# Mutations in a nanobody directed at ribosome-binding factor A

The target, bacterial ribosome-binding factor A: MSKMRAERVGEQMKKELMDIINNKVKDPRIGFITITDVQVTNDLSLAKVYLTVLGNEKEVDDTFKALEKAKGFIKSELGSRMRLRIVPELQFEYDHSIEYGNKIEKMIQDLHKKD

The starting binder, a nanobody (VHH) of 118 residues: QVQLQESGGGLVQAGGSLRLSCAASGSIRSIPIMGWYRQAPGKEREFVAAIDDGGYTKYADSVKGRFTISRDNAKNTVYLQMNSLKPEDTAVYYCAVVALTRTIRRYWGQGTQVTVSS

Structure prediction before any mutation:
């Protein structure tokens, strides 16, 4: 039950974080991102946010620096939108998709979610 | 390796329309992001529009309401419908993607010229 809730929270966080990061964080250093996965712990204390960024390596580096600086704002927006009592700590990770098994399966799952 | 081929550029009168296409080819497993940048003479390359594999889009303020990005995932192709073109839209338009082959990498096309005459 808690695992299923954490998965549902992760899916909704993915949608909300996409809008917050791409449209509400007004930092020109942030490139266009897509979130490939959000893995939330069962107690909802931590969310690992996997993403990739359009653009060059400098844009990627600048995006992650800007996300870390904006983490407080991002958490505040996320908490408001999802009406969470406690917002998970956010850990932003670049999705290299070179880690075995897990990343390949998520990419296949994401392809099947497209209409 | 991934190759990008832009097409659809050309000369058009102000107020006119063009549709750009960019086809991605190679040993591609998926394309999380497809998008367009442009570069006018003497200026830095700038973001125009992007779309992810779920259909989420973003546009530069200068093109909102006039340009529409879309993609055909079966053809690995992204489109930019450009309406109500202005002389300031004159630039080389570059396709950019984030694609997975064995790893996730970013790729750029060679560009297609768009010239909007008054």
């Amino acid at each position: 039950m808690s695992k299923m809730r954490a998965e549902r929270v992760g899916e909704q966080m993915k949608k909300e974080l996409m809008d917050i990061i791409n449209n509400k964080v007004k930092d020109p250093r942030i490139g266009f991102i897509t979130i490939t996965d959000v893995q939330v712990t069962n107690d909802l204390s931590l969310a690992k946010v996997y993403l990739t960024v359009l653009g060059n390596e400098k844009e990627v580096d600048d995006t992650f620096k800007a996300l870390e600086k904006a983490k407080g704002f991002i958490k505040s927006e996320l908490g408001s939108r999802m009406r969470l009592r406690i917002v998970p700590e956010l850990q932003f990770e670049y999705d290299h998709s070179i880690e075995y098994g897990n990343k390949i399966e998520k990419m296949i799952q994401d392809l099947h979610k497209k209409d | 390796q991934v190759q990008l081929q832009e097409s659809g550029g050309g000369l058009v009168q102000a107020g006119g329309s063009l549709r750009l296409s960019c086809a991605a080819s190679g040993s591609i497993r998926s394309i999380p992001i497809m998008g367009w940048y442009r570069q006018a003479p003497g200026k830095e390359r700038e973001f125009v529009a992007a779309i992810d594999d779920g259909g989420y889009t973003k546009y530069a303020d200068s093109v909102k309401g006039r340009f529409t990005i879309s993609r055909d995932n079966a053809k690995n192709t992204v489109y930019l419908q450009m309406n109500s073109l202005k002389p300031e839209d004159t630039a080389v338009y570059y396709c950019a993607v984030v694609a997975l082959t064995r790893t996730i990498r970013r790729y750029w096309g060679q560009g297609t010229q768009v010239t909007v005459s008054s």

The site centred on the target's strand residues Ile33, Thr34, Thr52 and Val53 and the adjoining loop residues Phe32, Leu54 and Gly55. Around them lay helices bearing Asn22 and Glu59, and the segment running onward from Tyr94. In the starting complex, the binder's own Ile33, in CDR1, sat on the strands, and CDR2 gathered around target Phe32. Framework and CDR3 residues covered target Leu54 and Gly55.

All structures were predicted, and every binding outcome was computed from their interfaces rather than measured. Each trial mutated the parent, meaning the best design up to that point. Numbering is sequential along each chain and follows no antibody scheme.

## Trial 1: arginine 102 to lysine, arginine 106 to threonine

Predicted affinity was much higher with these CDR3 mutations, and the variant became the parent. Arg106 had reached target Glu57, Val60 and Tyr94. The shorter threonine gave these up but kept the packing and backbone hydrogen bond at target Gly55. Neither residue at position 102 made steady contact. Among other shifts, framework Arg45 gained a salt bridge to target Glu59. A compact residue at 106 may have let the binder settle better, although the mutations were not tested separately.

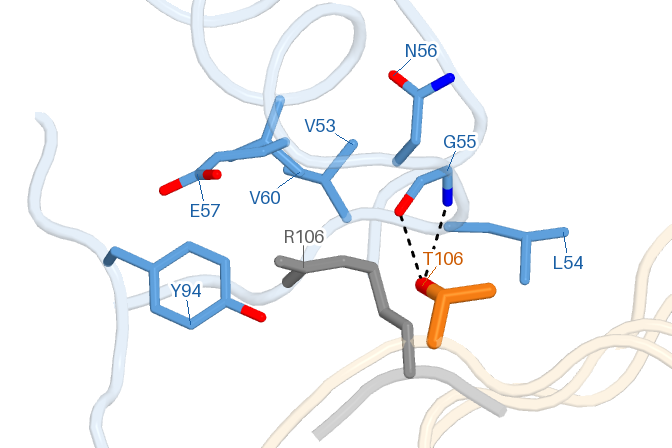
Arginine 106 to threonine near target Gly55, Glu57 and Tyr94, with the old side chain gray, the new one orange and target residues blue. Throughout, dashed lines are the polar contacts of just the one model drawn; some don't hold up in repeat predictions, and the text doesn't count them.

## Trial 2: isoleucine 33 to valine, threonine 106 to aspartate

By the model, this variant was far less likely to bind. It could not be placed reliably on the target, so its contacts were unknown. Valine would remove a carbon from the central hydrophobic contact, and aspartate would bring a negative charge near target Glu57. Either could have been responsible.

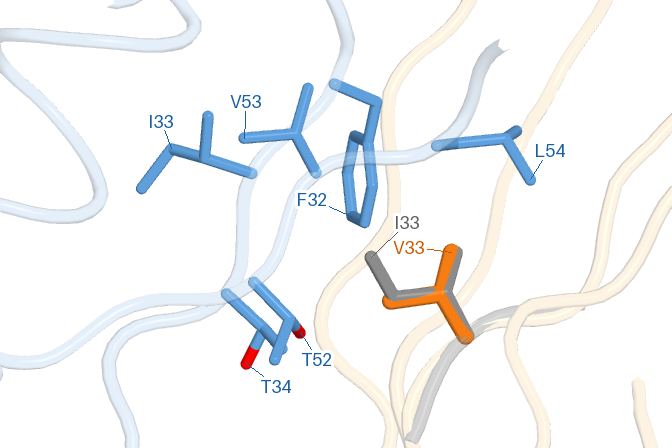
Isoleucine 33 to valine, superimposed on the parent's pose, beside target Phe32, Thr34 and Leu54.

## Trial 3: arginine 29 to leucine, threonine 57 to asparagine, isoleucine 104 to serine

Together these mutations were expected to help, and all were carried forward. In CDR1, Leu29 lay against the target helix at Glu99, Tyr100 and Lys103, whereas arginine had found no stable partner. In CDR3, Ser104 exchanged isoleucine's packing on target Tyr94 and His96 for a hydrogen bond between its backbone and that of His96. Binder Thr106 also gained a bond to the backbone of target Val53, while position 57 remained peripheral. Both the helix contact and the backbone pairing were plausible contributors.

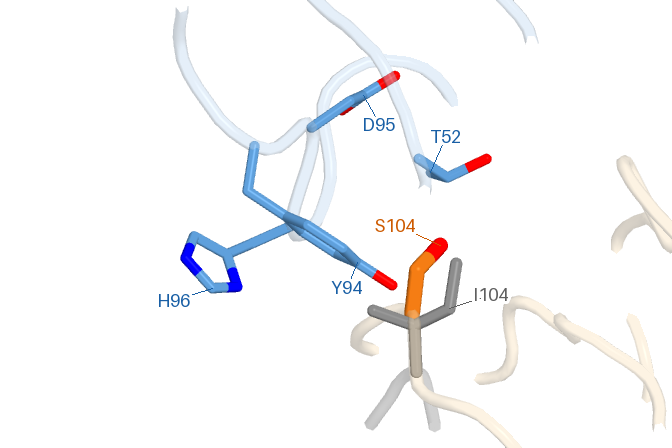
Isoleucine 104 to serine beside target Tyr94, Asp95 and His96.

## Trial 4: proline 32 to leucine, serine 104 to isoleucine

The pair lowered predicted affinity. Leu32, in CDR1, rested on target Thr52, which proline had only grazed. The restored Ile104 touched target Ile98, but its backbone bond to His96 was absent, as was the bond from binder Thr106 to target Val53. The added packing apparently did not repay these losses.

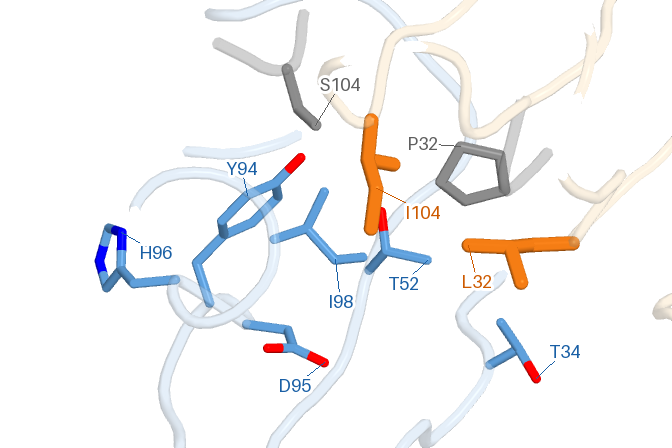
Serine 104 to isoleucine and proline 32 to leucine near target Thr52, His96 and Ile98.

## Trial 5: lysine 102 to tyrosine, arginine 105 to glutamate

The model rated binding less likely after these CDR3 mutations. In the parent, Lys102 had come to lie against target Tyr100, whereas tyrosine merely brushed Ser97. Glu105 lost arginine's marginal contact with target Tyr94, and binder Thr106 again lost its bond to Val53. Making the loop more negative may also have been unfavorable near the target's acidic Asp95 and Glu99.

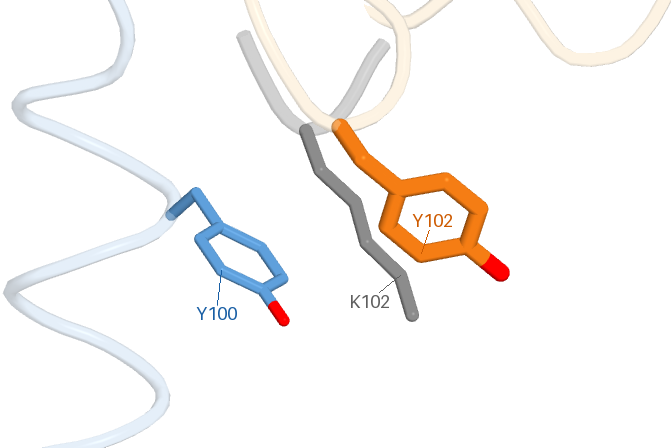
Lysine 102 to tyrosine beside target Tyr100.

## Trial 6: valine 98 to threonine, threonine 101 to tyrosine, serine 104 to arginine

Predicted affinity was much lower. Thr98 kept valine's contact with target Leu54 but not with Thr52, and Tyr101 found no lasting partner. Arg104 formed a salt bridge with target Asp95 and a hydrogen bond with Ser97, yet CDR3 lost its bonds to the target backbone at His96 and Val53. That loss, or a polar hydroxyl beside hydrophobic Leu54, may have outweighed the new charge pair.

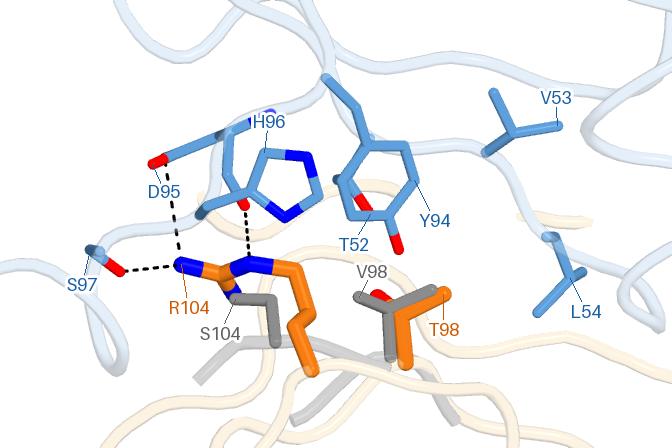
Serine 104 to arginine and valine 98 to threonine among target Thr52, Leu54, Asp95 and Ser97.

## Trial 7: asparagine 57 to methionine, lysine 102 to tryptophan

These mutations were expected to hurt severely. Tryptophan did not retain lysine's packing on target Tyr100, while methionine, like asparagine, scarcely reached target Phe32 from CDR2. The contacts did not account for so large a decline.

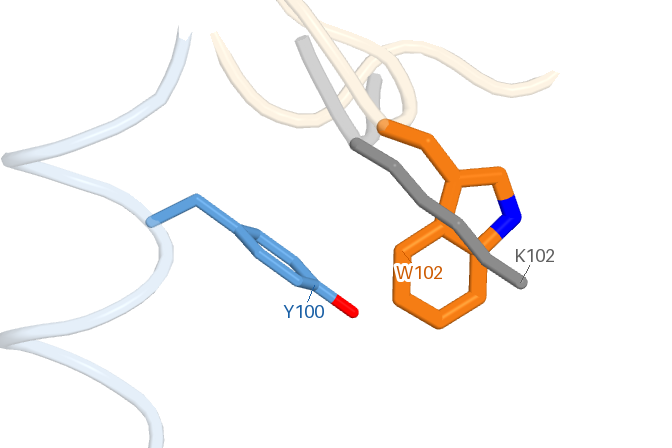
Lysine 102 to tryptophan near target Tyr100.

## Trial 8: serine 104 to phenylalanine

On its own, this mutation lowered predicted affinity. The ring spread over target Thr52, Tyr94, Asp95 and Ser97, but the backbone pairing with His96 disappeared. Binder Thr106 also lost its bond to target Val53, and binder Asp52 its packing on Thr34. Because position 104 was isolated here, the result suggested that a small residue allowing the backbones to meet was worth more than broad side-chain contact.

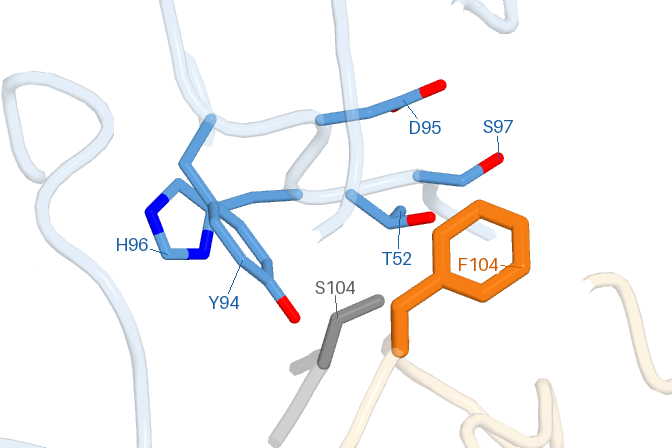
Serine 104 to phenylalanine among target Thr52, Tyr94, Asp95, His96 and Ser97.

## Trial 9: proline 32 to tyrosine

The variant was more likely to bind, by the model, and became the parent. Proline had only skimmed target Thr34 and Thr52. Tyrosine packed against Thr36 and Thr52 and hydrogen-bonded to Glu99, while binder Ser104 gained a bond to the backbone of target Asp95. Tyrosine seemed suited to this spot because its ring could cover the strand threonines while its hydroxyl reached the neighboring helix.

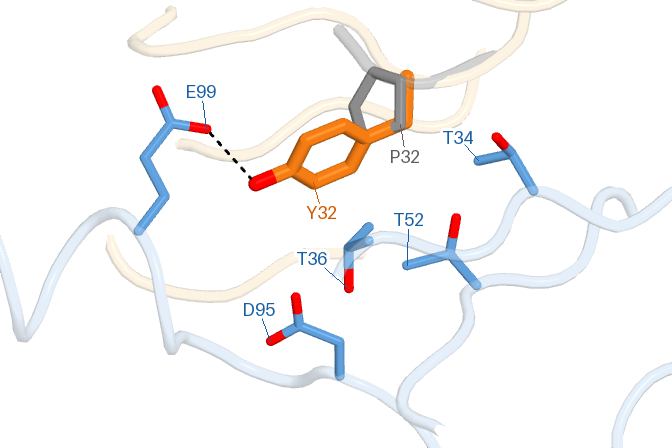
Proline 32 to tyrosine beside target Thr36, Thr52 and Glu99.

## Trial 10: asparagine 57 to threonine, lysine 102 to arginine, threonine 106 to arginine

Restoring these starting residues made predicted affinity far lower. Arg106 recovered its salt bridge to target Glu57 but lacked threonine's bond to Val53. Arg102 hydrogen-bonded to target Tyr100, and position 57 stayed marginal. Despite gains elsewhere, binder Leu29, Ser30 and Tyr32 all lost contact with target Glu99. As the first trial had suggested, a long residue at 106 may have gained local contacts at the expense of the overall fit.

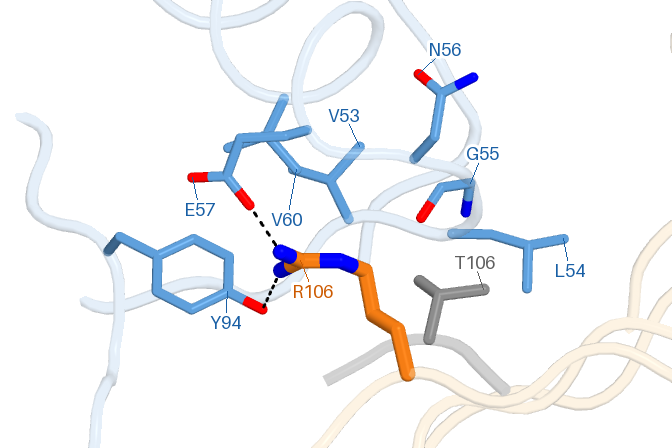
Threonine 106 to arginine near target Val53, Gly55, Glu57 and Tyr94.

## Trial 11: isoleucine 33 to leucine, isoleucine 51 to leucine

The model judged binding much less likely. Leu33 kept isoleucine's partners and added target Thr52, while position 51, in CDR2, still hardly met target Phe32. However, binder Leu29 and Ser30 parted from target Glu99. Altered branching may have shifted CDR1, although the local contacts gave little sign of so large a penalty.

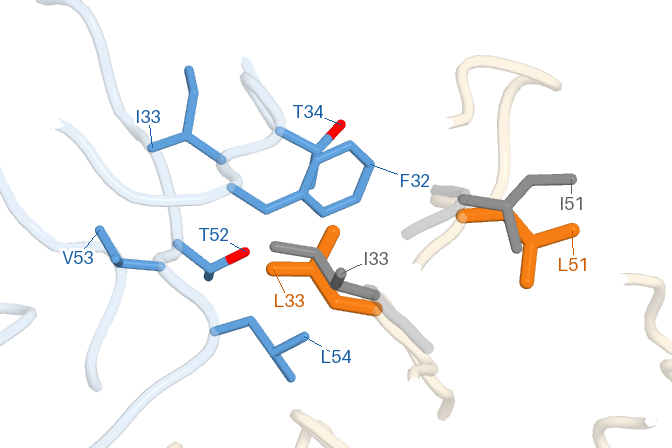
Isoleucine 33 to leucine and isoleucine 51 to leucine near target Phe32, Thr52 and Leu54.

## Trial 12: leucine 100 to arginine, serine 104 to proline

This CDR3 pair was expected to hurt. Arg100 formed salt bridges with target Asp95 and Glu99 but gave up leucine's packing on Tyr100. Pro104 touched target Thr52 and lost serine's bonds to Asp95 and His96, and several CDR1 contacts also lapsed. Proline has neither a backbone NH nor a hydroxyl, which probably explained the missing bonds at 104.

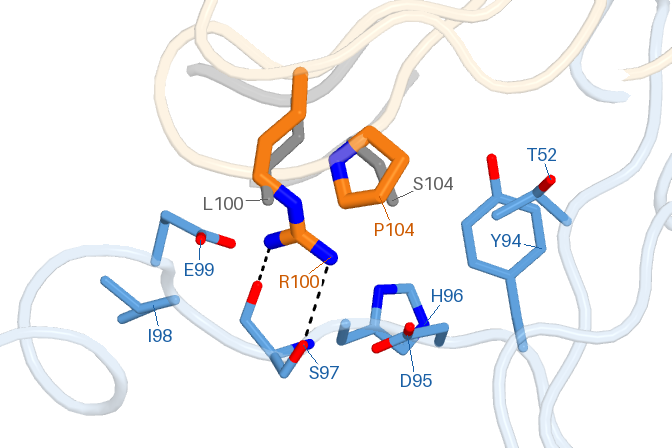
Leucine 100 to arginine and serine 104 to proline beside target Asp95, His96 and Glu99.

## Trial 13: tyrosine 32 to phenylalanine, tyrosine 56 to lysine, valine 98 to leucine

Predicted affinity was much lower than the parent's. Without its hydroxyl, the binder's ring at 32 lost the bond to target Glu99 and lay on Thr34 instead. In CDR2, Lys56 traded tyrosine's contacts with target Met18, Asn22, Asn23 and Phe32 for a salt bridge to Asp19. Leu98 added contact with target Val53. The loss of either tyrosine could have mattered, as could the extra bulk at 98.

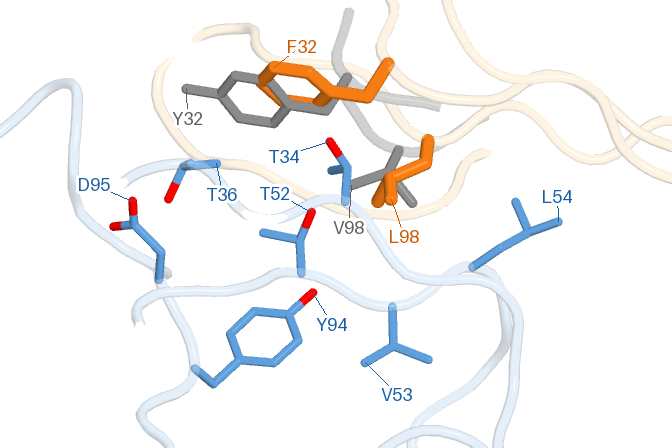
Valine 98 to leucine and tyrosine 32 to phenylalanine near target Thr34, Thr36, Thr52 and Leu54.

## Trial 14: leucine 100 to phenylalanine, lysine 102 to arginine, threonine 103 to valine

Binding became less likely, according to the model. Phe100 packed on target Ser97 and Tyr100 but left Glu99. Arg102 lost lysine's contact with target Tyr100, and position 103 remained at the fringe of His96. Binder Leu29 also withdrew from target Glu99 and Tyr100, suggesting that CDR1 and CDR3 influenced each other where they shared this helix.

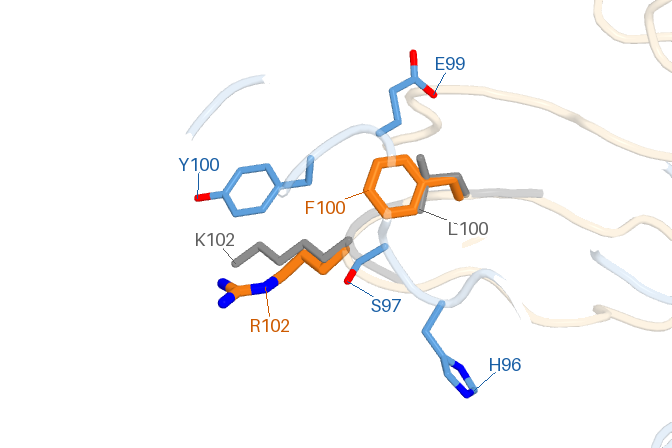
Leucine 100 to phenylalanine and lysine 102 to arginine beside target Ser97, Glu99 and Tyr100.

## Trial 15: leucine 29 to glycine, tyrosine 56 to phenylalanine, threonine 103 to leucine

The combination was expected to hurt greatly. Glycine removed the side chain that had lain against target Glu99, Tyr100 and Lys103. Phe56 preserved the aromatic packing but lost the hydrogen bond to target Asn23, while Leu103 only grazed His96. The missing leucine side chain and tyrosine hydroxyl were the likeliest causes, though their effects could not be separated.

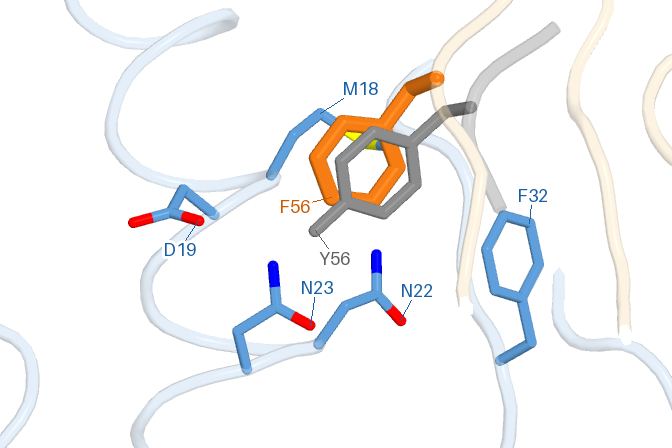
Tyrosine 56 to phenylalanine among target Met18, Asn22, Asn23 and Phe32.

## Trial 16: aspartate 53 to serine, asparagine 57 to alanine

Lower predicted affinity followed these CDR2 mutations. Ser53 lost a faint contact with target Thr34, and Ala57 stayed at the edge of Phe32. Farther away, binder Leu29 and Ser30 lost contacts with the target helix at Glu99, so the effect may have been indirect.

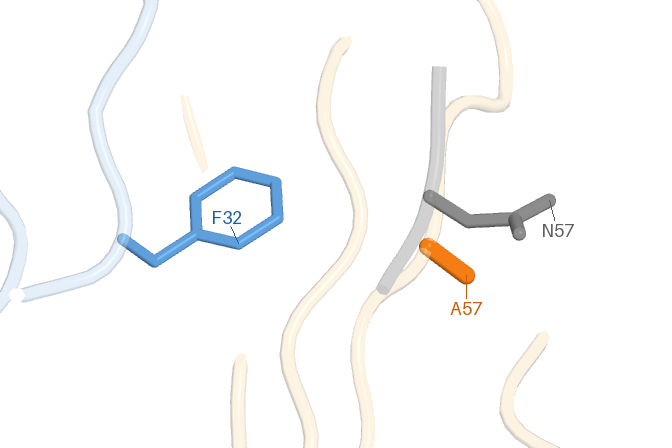
Asparagine 57 to alanine beside target Phe32.

## Trial 17: asparagine 57 to valine, serine 104 to histidine

By the model, the variant was far less likely to bind. His104 kept a bond to the backbone of target Asp95 and touched Ser97, but lost the pairing with His96. CDR1 also released target Glu99, while Val57 remained peripheral. The result again fitted a preference for a small residue at 104, without excluding a cost from valine.

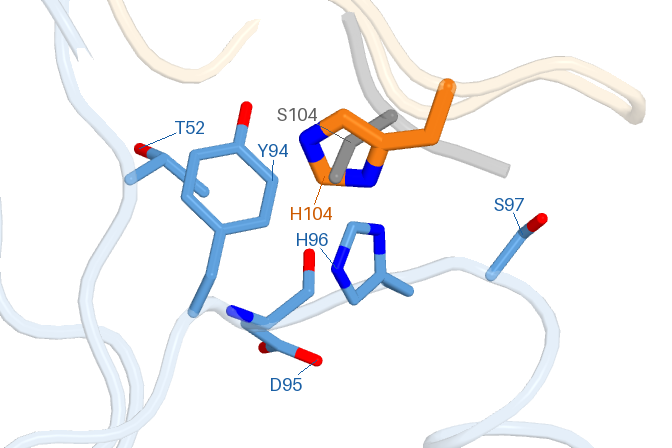
Serine 104 to histidine near target Asp95, His96 and Ser97.

## The final design and the preferences of the site

The best design came from trial 9: QVQLQESGGGLVQAGGSLRLSCAASGSILSIYIMGWYRQAPGKEREFVAAIDDGGYNKYADSVKGRFTISRDNAKNTVYLQMNSLKPEDTAVYYCAVVALTKTSRTYWGQGTQVTVSS

Its predicted affinity was much higher than that of the starting nanobody. It carried arginine 29 to leucine, proline 32 to tyrosine, threonine 57 to asparagine, arginine 102 to lysine, isoleucine 104 to serine and arginine 106 to threonine.

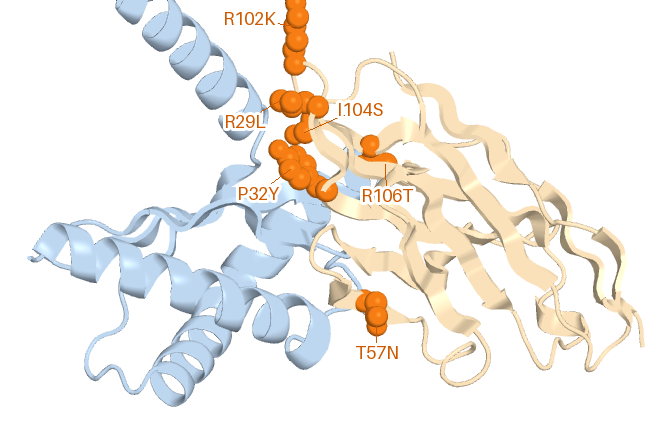
The final complex, with the target pale blue, the binder pale orange and side chains that differ from the start shown as orange spheres.

The predictions favored a largely hydrophobic centre, with binder Ile33 on the strands, Ala50 on target Phe32, and Tyr37, Ala96 and Val98 around target Leu54. Beside it, binder Tyr56 supplied both a ring and a hydroxyl, while Asp52, Lys58 and Arg45 made polar contacts that no mutation tested. The target helix at Glu99 and Tyr100 was best met by leucines at binder positions 29 and 100, lysine at 102 and a hydrogen-bonding tyrosine at 32. Where the target offered backbone groups, the model preferred small polar residues: Ser104 against target Asp95 and His96, and Thr106 against Val53 and Gly55. Only the choices at 32 and 104 were supported by single mutations.

The predictions disfavored designs with bulk or proline at 104, arginine or aspartate at 106, aromatic residues at 102, or even conservative replacements of binder Ile33. New salt bridges and broader packing repeatedly failed to compensate when CDR3 lost its bonds to the target backbone or CDR1 lost its hold on target Glu99.